The starting design was a nanobody against an SCP2 domain-containing protein from a Candidatus Lokiarchaeota archaeon. Residues are numbered sequentially along each chain, without an antibody numbering scheme.

Target: MEESEKQNLREMFYNTLDDLLKEKKRHPKFNKKLESLNVNVNLTLENIGDYEIIFKNGDYEILENERAEDAKLEITSTFENFFKYSSREINDIVALLTGKLKVKGKRHLFLLLKVGSLLKALPEKEVKNLTS

Starting nanobody: QVQLVESGGGLVQAGGSLRLSCAASGITVSEYVMAWYRQDPGKQRALVARILRNGIIQYDDSVKGRFTISRDNAKNTVHLQMNSLKPEDTAVYYCNAKGRTALDDYWGQGTQVTVSS

Structure prediction before any mutation:
Amino acid sequence: MEESEKQNLREMFYNTLDDLLKEKKRHPKFNKKLESLNVNVNLTLENIGDYEIIFKNGDYEILENERAEDAKLEITSTFENFFKYSSREINDIVALLTGKLKVKGKRHLFLLLKVGSLLKALPEKEVKNLTS
Amino acid sequence: QVQLVESGGGLVQAGGSLRLSCAASGITVSEYVMAWYRQDPGKQRALVARILRNGIIQYDDSVKGRFTISRDNAKNTVHLQMNSLKPEDTAVYYCNAKGRTALDDYWGQGTQVTVSS
């Protein structure tokens, strides 16, 4: 893959994740989860790039090409596998057992379940609740 | 041209205080993630404190309660107030500015902080 294509994918991923988290922040149920978090997350997309996601004070920030040295949750995946996880094609348990998400950190299963609900598309049930 | 200039380092006795300043030009500090890093001889730079674009502040555990990062948007400066200094705080301290992309990663030249026992 050419570097220009990788740069485009990094930008698209950043914008997609930011749009998703903005939507979660507006949703009452998921905003409550955001307000409960105080954690740094490292996310590596193999052959694409690194992201640090900071959850604190009911807000978030996404840093491209950055990693926290002592992040409590580290996720490594391919772009394709992360998309399957994020689109709810596979759930947290399947992702872990098949190695499609590689996860490290203290209490990483607990944190993945908590953070993961913010990194996945809204369930169909919750989409109906936002649209009439 | 982006330039970050640190000042305020020096020699101080344990228990003392120093205030580091980072004057920025070529960028607006509120649009960047502003940080202080330290470097010990032979080691990689380590994060000490940062203030994110949305105002979130984070500290390394070893300095929580002793150091305070602040941003002065009117003067386009960032500060690190260092209280209750210990000999292990001795290092070169660097100002860093990170924008949205990997190309927006700027460093100052560093300022020496030496804490004697």
């Amino acid at each position: 893959m050419e570097e220009s294509e990788k740069q485009n994918l990094r930008e698209m991923f950043y914008n997609t994740l930011d749009d998703l988290l903005k939507e979660k922040k507006r949703h009452p149920k998921f905003n409550k989860k955001l307000e409960s978090l105080n954690v740094n997350v490292n996310l590596t997309l193999e052959n694409i790039g690194d992201y640090e996601i900071i959850f604190k004070n009911g807000d978030y920030e996404i840093l491209e090409n950055e990693r926290a040295e002592d992040a409590k949750l580290e996720i490594t995946s391919t772009f394709e596998n992360f998309f399957k996880y994020s689109s709810r094609e596979i759930n947290d348990i399947v992702a872990l057992l098949t190695g499609k998400l590689k996860v490290k950190g203290k209490r990483h299963l607990f944190l993945l379940l908590k953070v993961g609900s913010l990194l996945k598309a809204l369930p169909e049930k919750e989409v109906k609740n936002l649209t009439s | 041209q982006v330039q970050l200039v640190e000042s305020g380092g020096g020699l101080v006795q344990a228990g003392g205080s120093l205030r580091l300043s980072c004057a920025a030009s070529g960028i607006t500090v509120s649009e960047y993630v502003m940080a202080w890093y330290r470097q010990d001889p032979g080691k990689q730079r380590a994060l000490v404190a940062r203030i994110l674009r949305n105002g979130i502040i984070q500290y390394d555990d070893s300095v929580k309660g002793r150091f305070t990062i602040s941003r002065d948007n009117a003067k386009n400066t960032v500060h690190l107030q260092m209280n209750s200094l210990k000999p292990e705080d001795t290092a070169v301290y660097y100002c860093n500015a990170k924008g949205r992309t990997a190309l927006d990663d700027y460093w100052g030249q560093g300022t020496q902080v030496t804490v004697s026992s």

The nanobody's CDR2 lay along the target's strands. Its R53, N54 and I57 made backbone hydrogen bonds there, L52 and I56 supplied packing, R50 paired with target E52, and Q58 hydrogen-bonded to target N40. In CDR3, R100 reached Y14 and N15 on a target helix, while K98 and A102 met target loop residues E66 and N65. All structures and binding effects described here were computed, not measured.

## Candidate 1: R50Q/Q58V

The CDR2 pair R50Q/Q58V was expected to make a much weaker binder than the starting design. Glutamine could not replace the charge in R50's salt bridge to target E52, and valine had no polar side chain for target N40. The model found no reliable pose, and either loss could have been responsible.

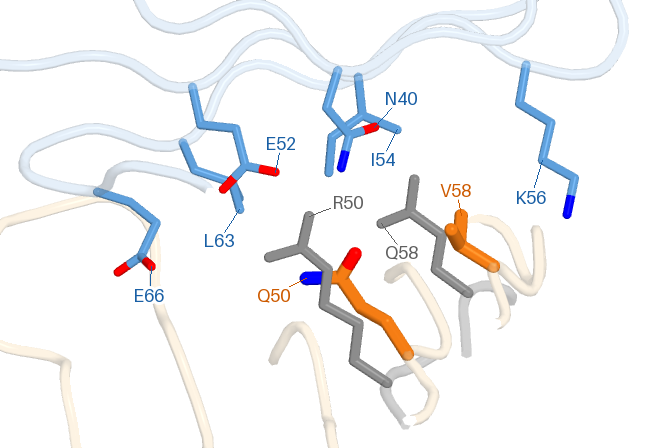
R50Q/Q58V near target N40 and E52, with old side chains in gray, new ones in orange and target residues in blue. Throughout, dashed lines are the polar contacts of just the one model drawn; the discussion ignores those that don't recur across predictions.

## Candidate 2: A102S

With A102S in CDR3, predicted binding was essentially unchanged. Serine rested against target N65 just as alanine had, and its hydroxyl added no hydrogen bond to the target. The starting design remained the current lead.

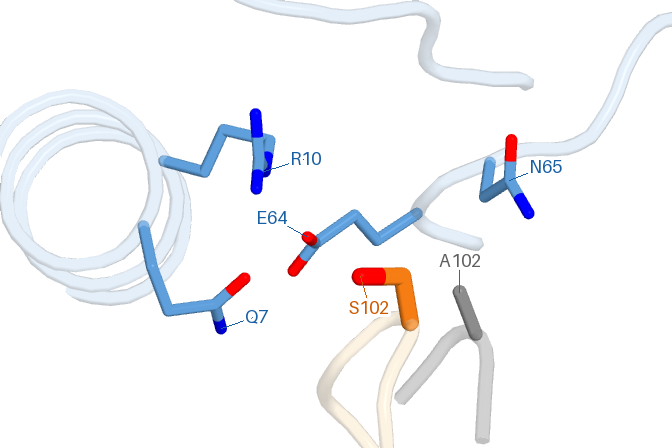
A102S beside target E64 and N65.

## Candidate 3: Q58E

Q58E, in CDR2, outperformed the starting design in silico and became the current lead. Glutamate kept the hydrogen bond to target N40, although it brought a negative charge close to target E52. A charged acceptor may have strengthened that bond, and nearby target K56 may have offset the repulsion, but the contacts alone did not explain the gain.

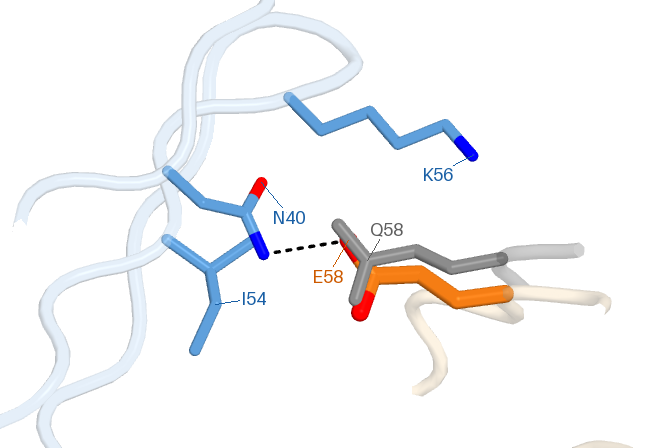
Q58E with target N40, I54 and K56.

## Candidate 4: T101F

Adding T101F in CDR3 gave an expected stronger binder, and the mutation was kept. Threonine had only grazed target E64, whereas phenylalanine packed against E11 on the target helix. Elsewhere, binder R100 gained a salt bridge to target E64, and binder N54 packed against target E61. The larger ring probably filled unused space and helped settle the interface.

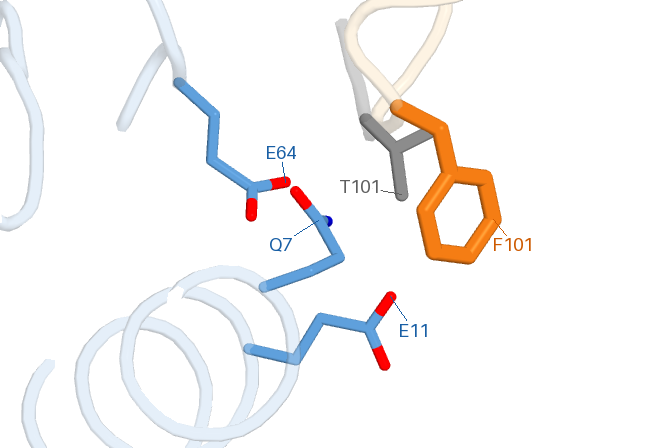
T101F among target Q7, E11 and E64.

## Candidate 5: V33Y/E58R

V33Y/E58R underperformed the current lead by a wide margin in silico. V33, in CDR1, had made only glancing contact with target E61 and L63, and tyrosine added considerable bulk there. Arginine reversed the charge of the residue bonded to target N40. With no dependable pose, this candidate could not separate the two effects.

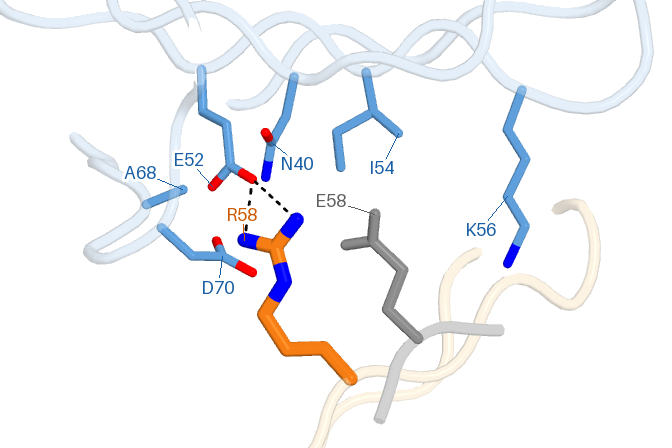
E58R near target N40, E52 and K56.

## Candidate 6: R100Y

A much weaker binder was expected from R100Y in CDR3. Tyrosine still packed against target Y14, but arginine's salt bridge to target E64 was gone. With target E11 also nearby, this acidic patch may have suited a flexible, positive side chain better than a neutral ring.

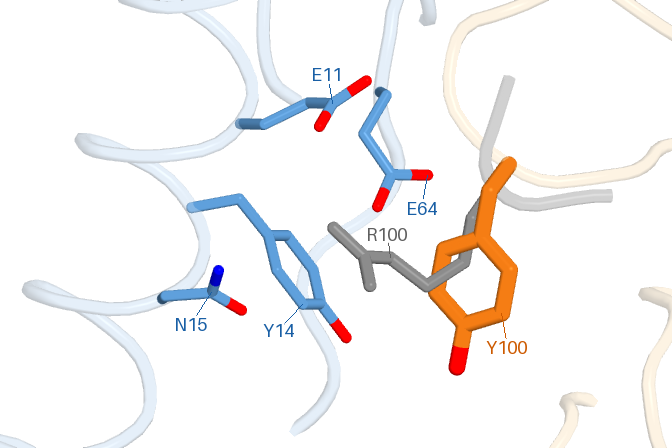
R100Y with target E11, Y14 and E64.

## Candidate 7: V33I/L52I

V33I/L52I fell far short of the current lead in silico and yielded no reliable pose. Binder L52 had packed against target I54 and E61, with V33 at the edge of the same patch. Both mutations preserved hydrophobicity, so shape was the likelier problem: one added a carbon, and the other moved a branch closer to the backbone. Neither was tested alone.

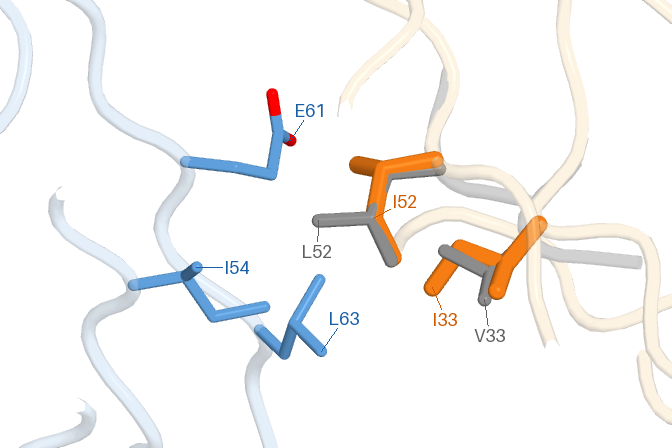
V33I/L52I facing target I54, E61 and L63.

## Candidate 8: K98N

The CDR3 mutation K98N was expected to weaken binding greatly. Lysine had lain against target E66, and asparagine made a hydrogen bond to it instead. That bond apparently could not make up for losing a long, positive side chain beside an acidic loop.

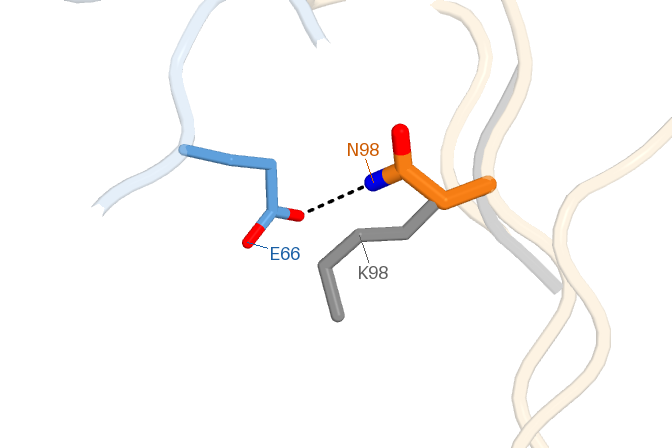
K98N next to target E66.

## Candidate 9: V33Y

On its own, V33Y underperformed badly in silico. Tyrosine made more contacts than valine, packing against target E61 and L63 and hydrogen-bonding to E61 and the I62 backbone. However, binder R53 and N54 lost their backbone hydrogen bonds to target E61. R53 also lost its bond to the target I62 backbone, though it gained one to target Y14.

The ring seemed to have won its contacts by dislodging CDR2 from the strand. This mutation could therefore have been enough to account for candidate 5.

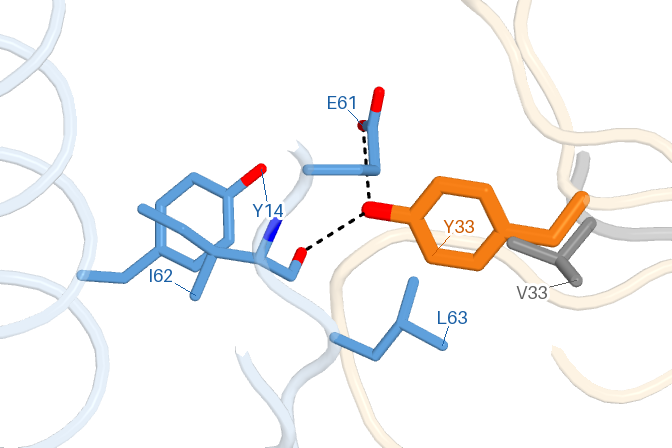
V33Y against target E61, I62 and L63.

## Candidate 10: R50N/N54K

Together, R50N/N54K in CDR2 made for a much weaker predicted binder. Asparagine at 50 gave up the salt bridge to target E52 and found no lasting contact. Lysine at 54 packed against target Y60 and kept the backbone bond to target E61, but lost N54's other hydrogen bonds to those two residues. Either mutation could have driven the decline.

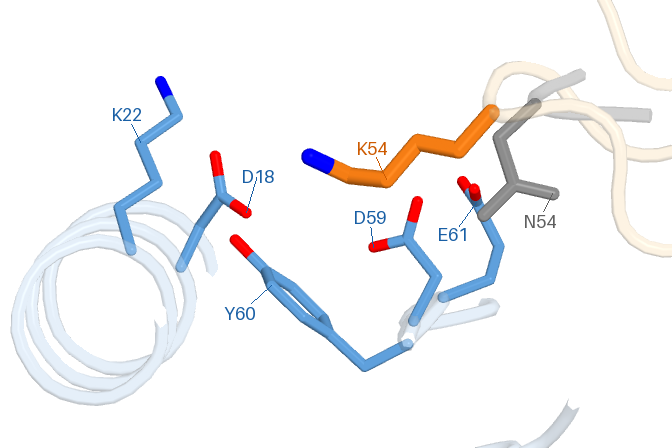
N54K near target D59, Y60 and E61.

## Candidate 11: L52R/R100V

In silico, L52R/R100V underperformed severely, and its pose was uncertain. The first mutation put a charge where leucine had packed against target I54. The second replaced the arginine that had reached target Y14 and E64 with a short, neutral side chain. Both were plausible liabilities, but their shares remained unknown.

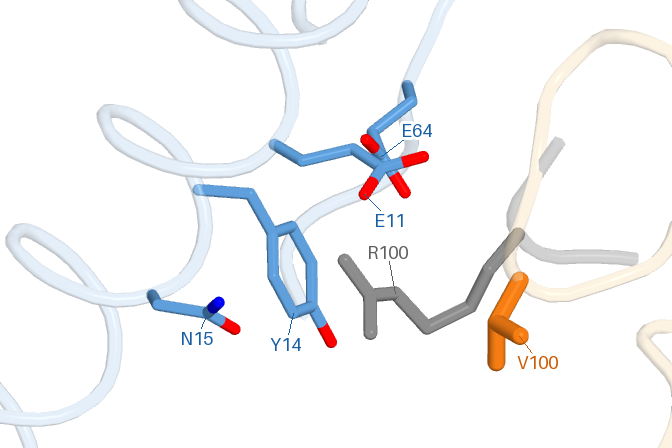
R100V laid onto the current lead's pose, with target E11, Y14 and E64.

## Candidate 12: R100K/L103P

The CDR3 pair R100K/L103P was expected to be a stronger binder and became the current lead. Lysine kept the positive charge and the packing on target Y14 without forming the salt bridge to target E64, so that bridge was evidently dispensable here. Neither leucine nor proline at 103 held a steady contact with the target.

Nearby, binder F101 gained packing on target Y14, R53 hydrogen-bonded to the same tyrosine, and the A102 backbone bonded to target E64. Proline may have stiffened the loop in a favorable shape, but the gain could be credited only to the pair.

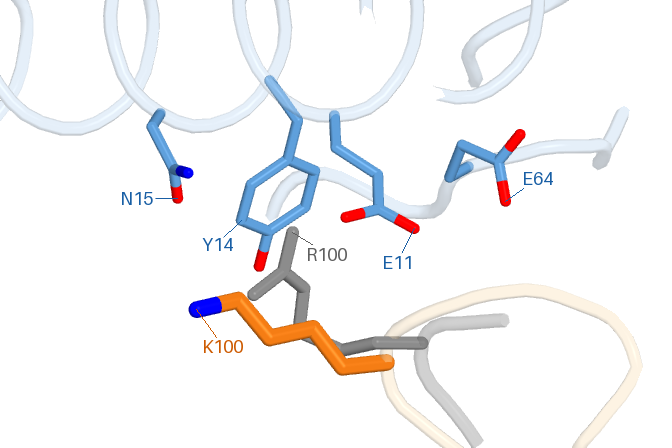
R100K with target E11, Y14 and E64.

## Candidate 13: E31S/F101T

E31S/F101T lagged far behind the current lead in silico. Position 31, in CDR1, had no steady target contact before or after. F101 had packed against target E11, Y14 and E64, whereas threonine only brushed E64. Binder R53 and N54 also lost contacts with target E61, although N54 gained a hydrogen bond to target D59. Given candidate 4, losing the ring was the likelier cause, though E31S could have contributed.

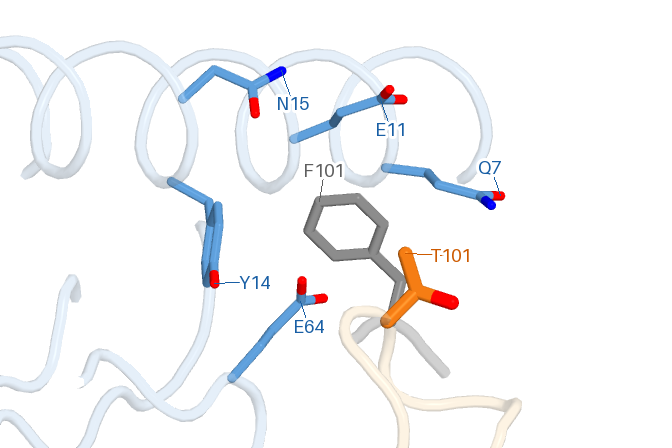
F101T among target E11, Y14 and E64.

## Candidate 14: F101I

For F101I, the expectation was a far weaker binder. Isoleucine still packed against target E11 and Y14 but no longer against E64, and binder N54 lost a hydrogen bond to target E61. Hydrophobicity alone seemed insufficient, as the broad ring had spanned both helix and strand.

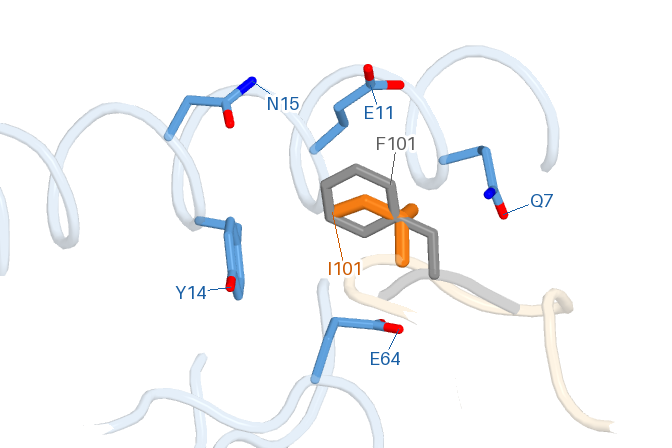
F101I with target E11, Y14 and E64.

## Candidate 15: K98E

Reversing a CDR3 charge with K98E caused heavy underperformance in silico and left no trustworthy pose. Glutamate would have faced target E66, where lysine had packed, making repulsion a likely cause. Together with K98N, this suggested a preference for positive charge here.

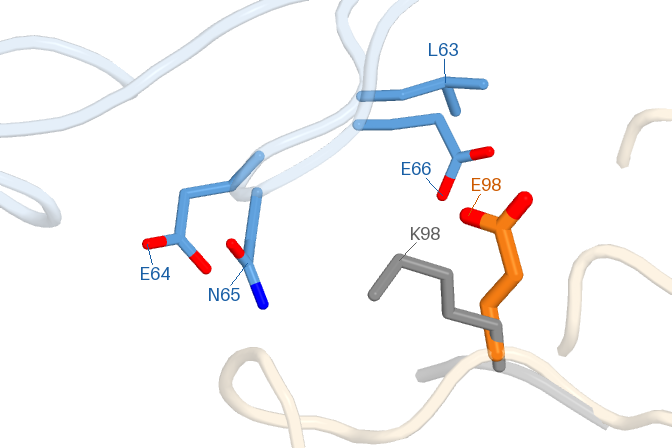
K98E laid onto the current lead's pose, near target E64, N65 and E66.

## The resulting design

The best design was candidate 12, carrying Q58E/R100K/T101F/L103P. It was expected to be a much stronger binder than the starting nanobody, and its interface was modelled with confidence.

Final nanobody: QVQLVESGGGLVQAGGSLRLSCAASGITVSEYVMAWYRQDPGKQRALVARILRNGIIEYDDSVKGRFTISRDNAKNTVHLQMNSLKPEDTAVYYCNAKGKFAPDDYWGQGTQVTVSS

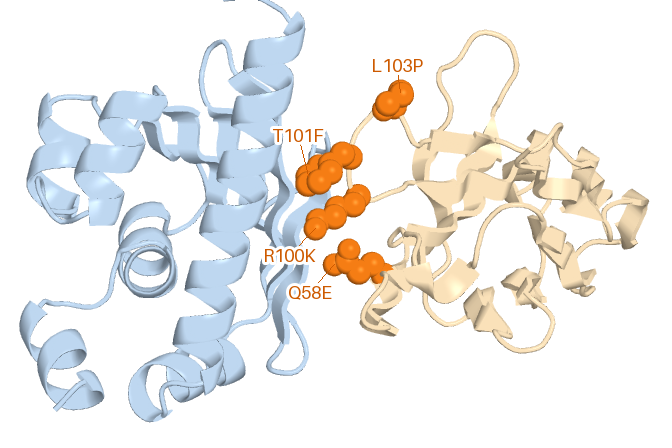
The final complex, with the target in pale blue, the binder in pale orange and side chains that differ from the start as orange spheres.

## What this target wants

The predictions favored a CDR2 held closely against the target's strands, with binder R53 and N54 bonded to the target's Y60 to I62 stretch and binder I57 to target K56. They favored glutamate at 58 for target N40. They also supported keeping R50 opposite target E52 and L52 against target I54, although R50, L52 and N54 were mutated only in pairs.

In CDR3, they favored a positive side chain at 98 beside target E66 and phenylalanine at 101 across target E11, Y14 and E64. The preferred residue at 100 was long and positive, best as lysine together with proline at 103. Position 102 accepted either alanine or serine.

The changes predicted to be worth avoiding were bulk at 33, a smaller side chain at 101, and loss of positive charge at 98 or 100. Extra contacts did not help when they came at the expense of CDR2's backbone hydrogen bonds.